Side-chain swaps in a nanobody against a cupin protein

The target was the (S)-ureidoglycine aminohydrolase cupin domain-containing protein from Betaproteobacteria.

Target sequence, possibly one domain of the protein: MNSTTQPSLPTLTDFLGRPAPSHDNPRPDRLVKGNPDRTTWTHYSATQGDFDCGIWACEPGAWRIAFPAGKEEFFHVISGRLRITSLAGEAREFGPGDACVIPAGFEGVFEVLEPVRKHFVVIDRNAS

Starting nanobody, numbered sequentially rather than by an antibody scheme: EVQLLESGGGEVQPGGSLRLSCAASGFTVSDNPMSWYRQAPGKQREWVSTINIDGDTFYAESVKGRFTISRDNAKNTLYLQMSSLRAEDTAVYYCATPQVILVLGRWIILKDYWGQGTLVTVKP

Co-folded model of the target and the binder:
């Protein structure tokens, strides 16, 4: 070992804890049905702000989504059911154990059919 | 053919009131989310208010308590009642909708539609 102290190493983040939740609703000008409460438990955020992951929950409702360039999301459904319908009208449903990537530039309708919980990872290449 | 036609703009003194109308044809106002936006000269267009399919209403903080969105299903018309008007409310006001339909339980977006706008001027 060199005579100098090594810098501290990065550590793992697990999702066993319960970080303080944040609450919001879909943008009002994108609402289609209802005004569902959404809860986010962020377990990890990169210091640049371009990578966030955690657990998300949402009550039933529907709203338009439009992912900007540079933003993508991976999710894995823990419980409940949701549906995403593209502008072309193709609908995909996701229940427990299913996963999806919402790519940059995607537009459509996000609908929560049964109260949903999901793991999520969001990247934003245009953050900061 | 879908059309949105705004009317009711004009000049008004500070503290005054106006009622904007958005007559819709080619679709049913109560079956779609409907919004008002505004654009002041040199500024980006900003959201003002929305009424969703369920009839719930939402407002930007800058207009909350002064503006009321509503619709008249018999006339197929969206309204914006504006009161306590201020100089910063001067803008061209637009109504807009994504036309949505429900097909086999799925919400499908057909197209975004915008009116041509109506000018509201609040005099000093």
């Amino acid at each position: 070992m060199n005579s100098t102290t090594q810098p501290s190493l990065p550590t793992l983040t697990d999702f066993l804890g319960r970080p303080a939740p944040s609450h919001d609703n879909p943008r009002p000008d994108r609402l289609v049905k209802g005004n569902p409460d959404r809860t986010t438990w962020t377990h990890y955020s990169a210091t640049q702000g371009d990578f966030d992951c955690g657990i998300w929950a949402c009550e039933p409702g529907a709203w338009r989504i439009a992912f900007p360039a540079g933003k993508e999301e991976f999710f894995h459904v823990i419980s409940g059911r949701l549906r995403i319908t593209s502008l072309a009208g193709e609908a995909r449903e996701f229940g427990p154990g299913d996963a999806c990537v919402i790519p940059a530039g995607f537009e459509g309708v996000f609908e929560v059919l049964e109260p949903v919980r999901k793991h999520f990872v969001v990247i934003d290449r245009n953050a900061s | 053919e879908v059309q949105l036609l705004e009317s009711g703009g004009g000049e008004v003194q500070p503290g005054g009131s106006l009622r904007l109308s958005c007559a819709a044809s080619g679709f049913t106002v109560s079956d779609n989310p409907m919004s008002w936006y505004r654009q002041a000269p040199g500024k980006q267009r900003e959201w003002v208010s929305t009424i969703n399919i369920d009839g719930d209403t939402f407002y930007a903080e800058s207009v909350k308590g002064r503006f009321t969105i509503s619709r008249d299903n018999a006339k197929n018309t969206l309204y914006l009642q504006m009161s306590s008007l201020r100089a910063e409310d001067t803008a061209v006001y637009y109504c807009a909708t994504p036309q949505v339909i429900l097909v086999l339980g799925r919400w499908i977006i057909l197209k975004d539609y915008w009116g041509q706008g109506t000018l509201v001027t609040v005099k000093p």

All structures and binding effects described here were inferred by computation, and none was observed in an experiment.

The first variant, I109Q in the binder's CDR3, scored about level with the starting design, which remained the baseline. Isoleucine had rested against target residues R64, L87 and V109. Glutamine kept R64 and L87 but lost V109, and elsewhere binder D54 stopped packing against target K33. A polar side chain could apparently cover enough of this partly hydrophobic patch.

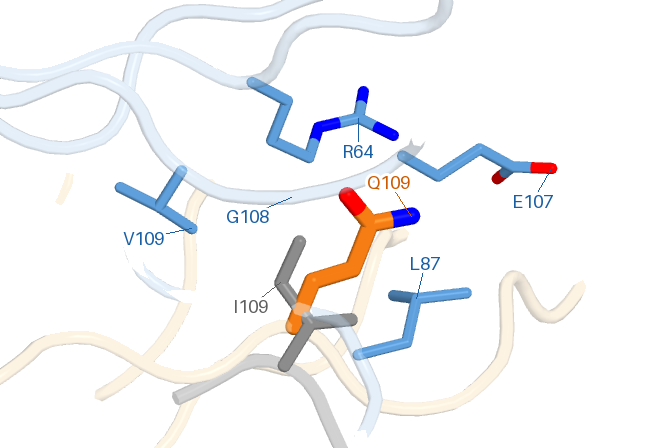
Binder swap I109Q, with the old side chain in gray, the new one in orange, and target residues R64, L87, E107, G108 and V109 in blue. Throughout, dashed lines are the polar contacts of just the one model drawn; only those that persist from model to model count as bonds in the text.

With R106D, also in CDR3, computed binding went down sharply. Arginine had lain against target R83 and A91 and formed a hydrogen bond to the backbone of target G89. The aspartate variant could not be placed reliably on the target. An acid might seem a natural partner for R83, but the result suggested that arginine's long reach and its ability to donate hydrogen bonds mattered more.

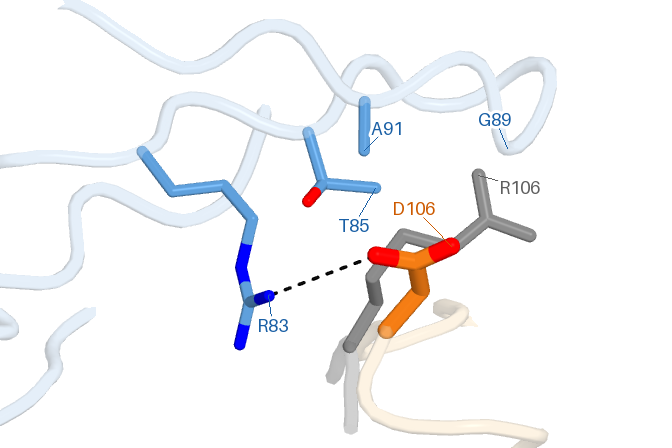
Binder swap R106D with target R83, T85, G89 and A91.

The CDR1 swap S35G was computed to be neutral. Serine had only grazed target D29, and glycine made no lasting contact. Binder P33 and I53 gained contacts with target V32, while binder D54 lost its packing and salt bridge with target K33, and binder I109 lost target R64. These gains and losses may have offset each other.

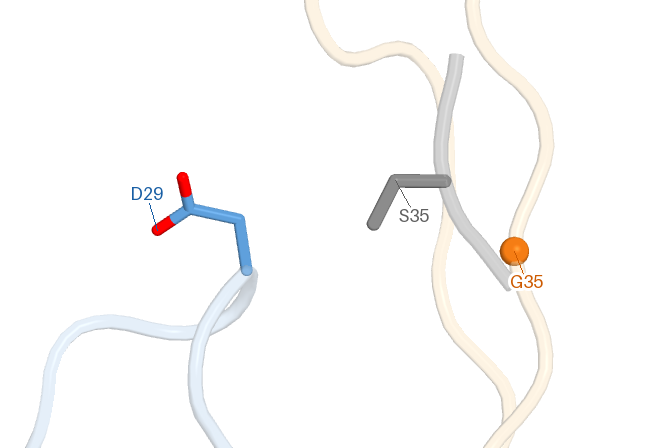
Binder swap S35G with target D29.

G105S in CDR3 left computed binding essentially unchanged. Both residues formed a hydrogen bond to target R83 through their backbone, an interaction that needs no particular side chain. Elsewhere, binder Y37 gained packing against target D29 and binder D54 lost its packing against target K33.

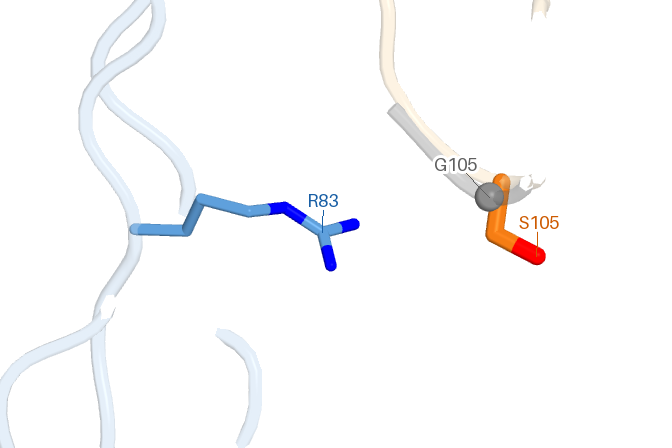
Binder swap G105S with target R83.

The binder's I109V variant was predicted to bind far more weakly. Its placement was too uncertain to show what became of the contacts with target R64, L87 and V109. Valine is hydrophobic like isoleucine but one carbon shorter. Since the longer, polar glutamine had been tolerated, reach seemed to matter more here than hydrophobicity.

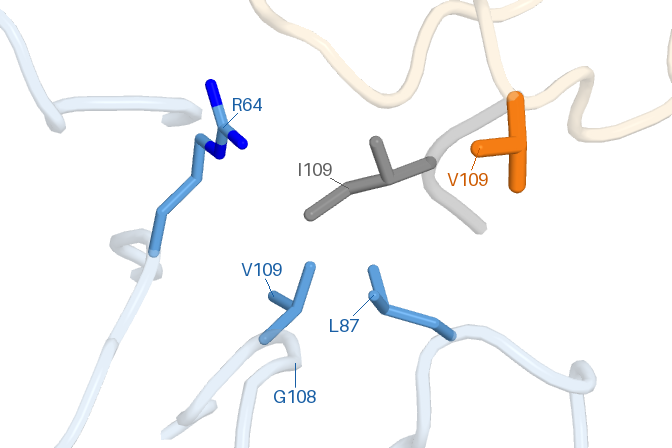
Binder swap I109V, laid onto the earlier design's pose, with target R64, L87, G108 and V109.

D112I in CDR3 scored below the baseline. Aspartate had formed a salt bridge with target R64, which isoleucine cannot do. The variant gave no dependable model of the complex, but loss of the charge pair was the likely cost.

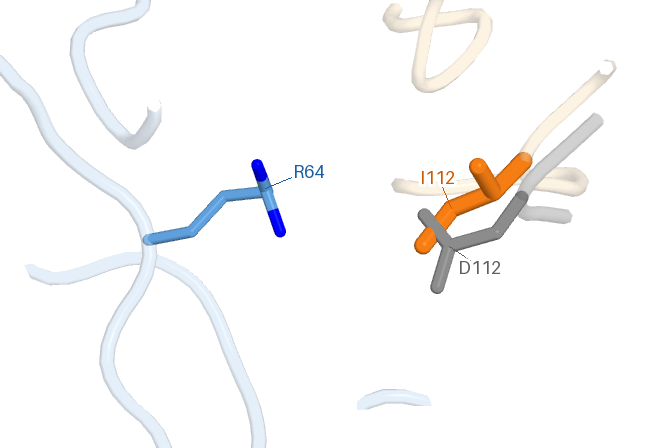
Binder swap D112I with target R64.

The CDR2 swap T50S was computed to be favorable and became part of the baseline. Threonine had pressed against target P28, whereas serine only brushed P28 and D29. Meanwhile, binder I53 gained a hydrogen bond between its backbone and that of target V32. Removing a methyl group may have let CDR2 settle more comfortably against this target loop.

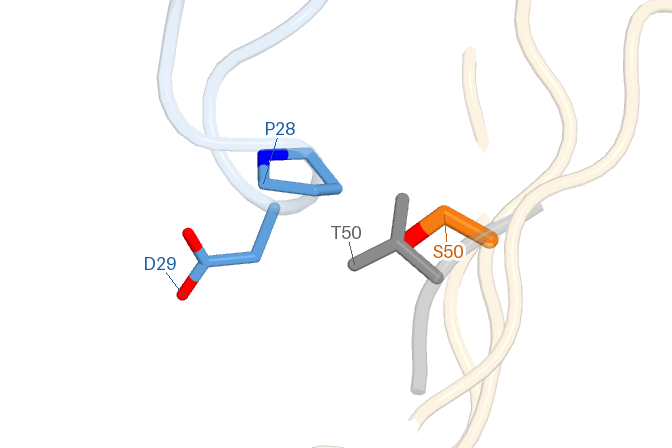
Binder swap T50S with target P28 and D29.

On this new baseline, D54S in CDR2 lowered computed binding. Serine preserved the hydrogen bond to the backbone of target G34 but no longer lay against target K33, and a new contact between binder N52 and target L31 did not make up the difference. Aspartate probably suited the site because its negative charge complemented the lysine, with which it had formed a salt bridge in the starting design.

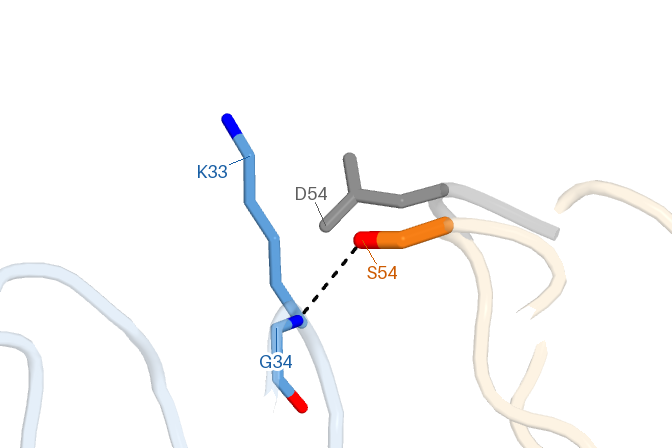
Binder swap D54S with target K33 and G34.

F58N, also in CDR2, was computed to be unfavorable. The phenylalanine ring had spanned target P28, L31 and N35, while asparagine reached only P28. A small amide was presumably a poor substitute for a broad nonpolar face lying over proline and leucine.

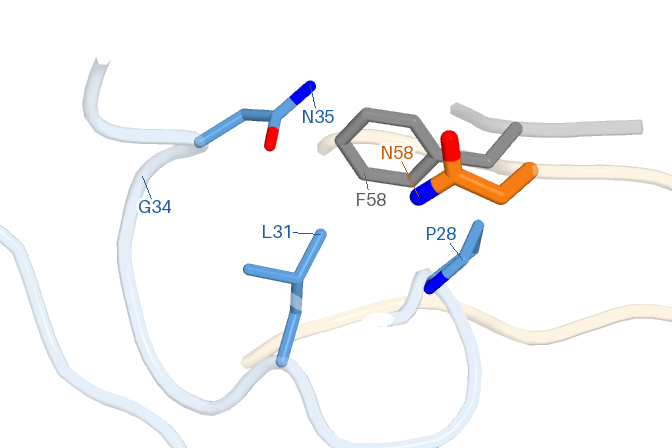
Binder swap F58N with target P28, L31, G34 and N35.

The binder's S50D variant scored far below the baseline. Serine had sat at the edge of target P28 and D29, and with aspartate no trustworthy bound arrangement emerged. Repulsion from D29 was a plausible cause. Together with the earlier move away from threonine, this suggested a preference for a small, uncharged side chain.

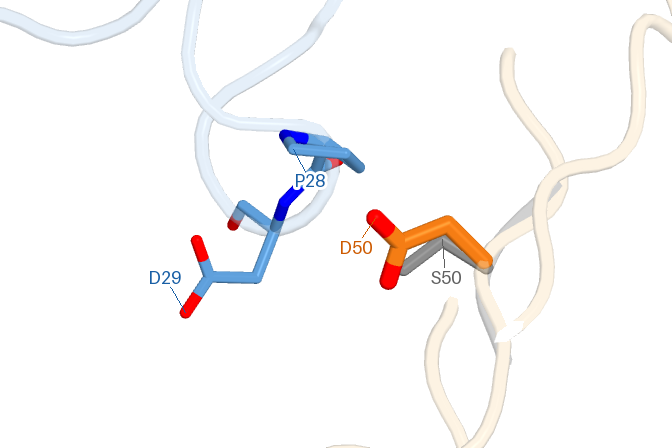
Binder swap S50D, laid onto the earlier design's pose, with target P28 and D29.

Computed binding fell steeply with P33W in CDR1. Proline had made only glancing contact with target L31 and V32, and the tryptophan variant could not be positioned with any certainty. The bulky indole may have crowded the target loop, or CDR1 may have depended on proline's rigidity. A light contact did not necessarily mean there was room to fill.

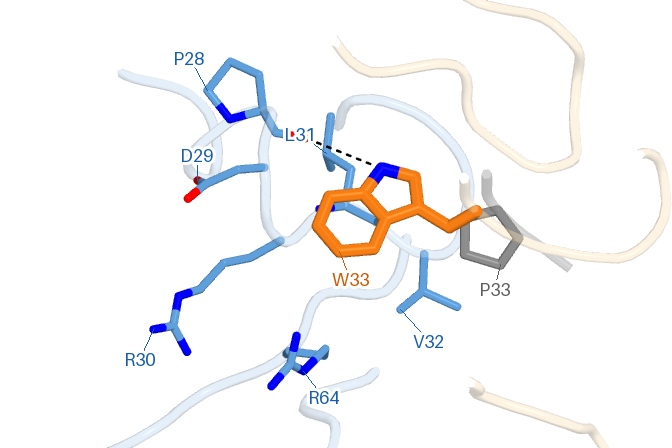
Binder swap P33W with target P28, D29, R30, L31, V32 and R64.

G105E in CDR3 scored on a par with the baseline. The hydrogen bond from its backbone to target R83 persisted, but glutamate added no salt bridge with that arginine. Glycine, serine and glutamate thus behaved alike, as would be expected if the main chain did the work.

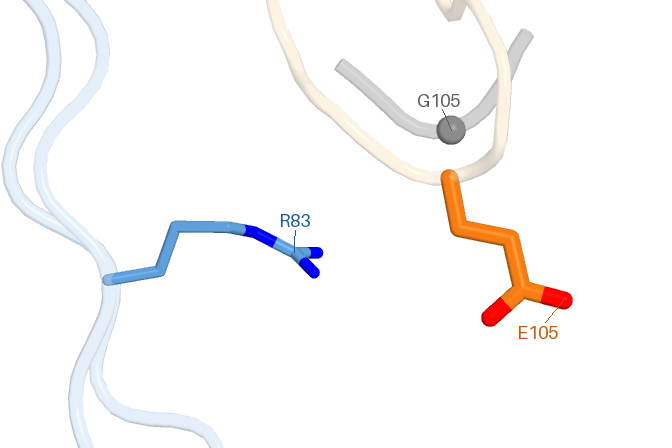
Binder swap G105E with target R83.

The CDR2 variant N52S was predicted to bind much more tightly, and the swap joined T50S in the baseline. Asparagine had formed a hydrogen bond to the backbone of target G34, whereas serine had no persistent target partner. Binder S50 now packed against target P28, and binder W107 gained target K33 while losing target V109. The backbone hydrogen bond between binder I53 and target V32 disappeared, as did the contact between binder I108 and target G89. These contacts did not explain so large a gain, although a smaller residue may again have eased the fit of CDR2.

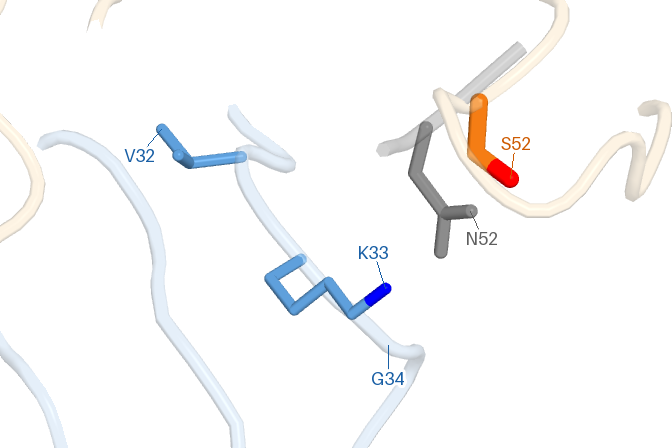
Binder swap N52S with target V32, K33 and G34.

With P98F in CDR3, computed binding went up, and this swap was also carried forward. Proline had scarcely reached target R64, but phenylalanine nestled against target R30, V32 and R64. Binder W107 regained target V109, and binder I108 regained target G89. An aromatic ring can cover a valine and lie along arginine side chains, so the benefit probably came from filling space that proline had left open.

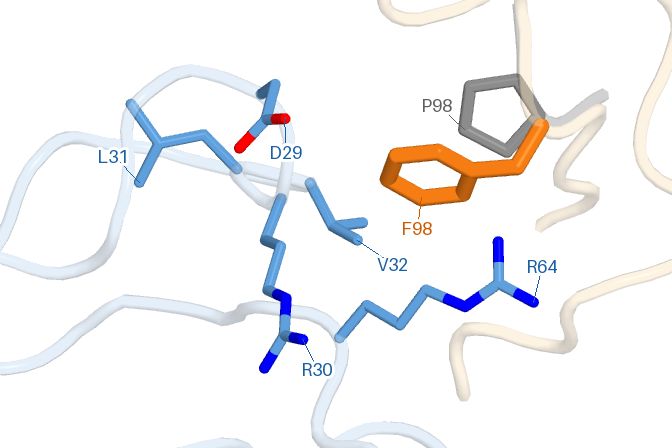
Binder swap P98F with target D29, R30, L31, V32 and R64.

S35T in CDR1 made no appreciable difference to computed binding and was not kept. Threonine, like serine, only skimmed target D29. Glycine had also been neutral, so this position appeared to accept several small residues equally well.

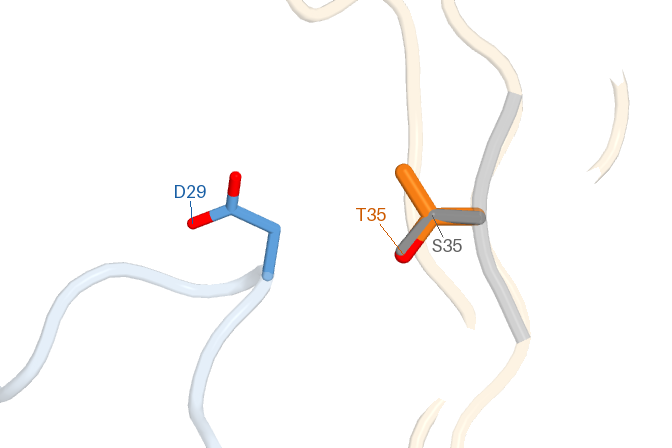
Binder swap S35T with target D29.

The best design overall combined T50S, N52S and P98F. It was predicted to bind far more tightly than the starting nanobody, and its interface was modelled with confidence.

Final nanobody: EVQLLESGGGEVQPGGSLRLSCAASGFTVSDNPMSWYRQAPGKQREWVSSISIDGDTFYAESVKGRFTISRDNAKNTLYLQMSSLRAEDTAVYYCATFQVILVLGRWIILKDYWGQGTLVTVKP

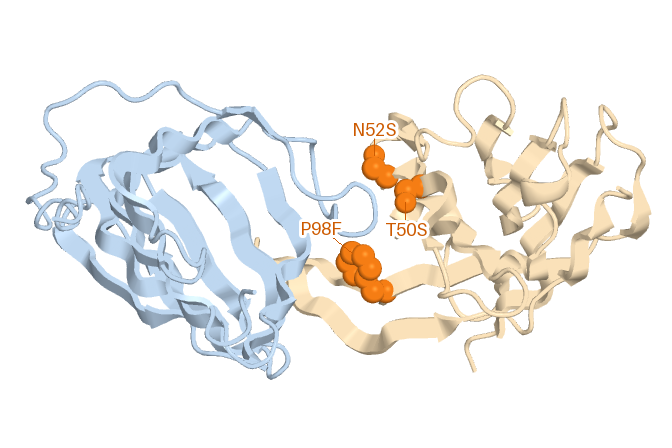
The whole final complex, with the target in pale blue, the binder in pale orange, and the side chains changed by T50S, N52S and P98F as orange spheres.

Taken together, the predictions favored a binder that covered the target loop from P28 to N35 with aromatic side chains. Binder F58 lay over target P28, L31 and N35, and binder F98 linked target R30 and V32 to R64. Binder Y37 and W47 also met the loop around target D29, and binder W107 met target V32, K33 and V109, though these positions were never varied. Acidic residues were favored where they paired with a positive side chain, as binder D54 did with target K33 and binder D112 with target R64. Reach appeared important in CDR3, with arginine favored at binder position 106 and isoleucine or glutamine at 109. In CDR2, small, neutral serine was preferred at 50 and 52, while binder positions 35 and 105 tolerated every swap tried.

The predictions argued against giving the binder an acid at 50 or 106, tryptophan at 33, a shorter side chain at 109 or a small polar one at 58, and against removing its acids at 54 and 112.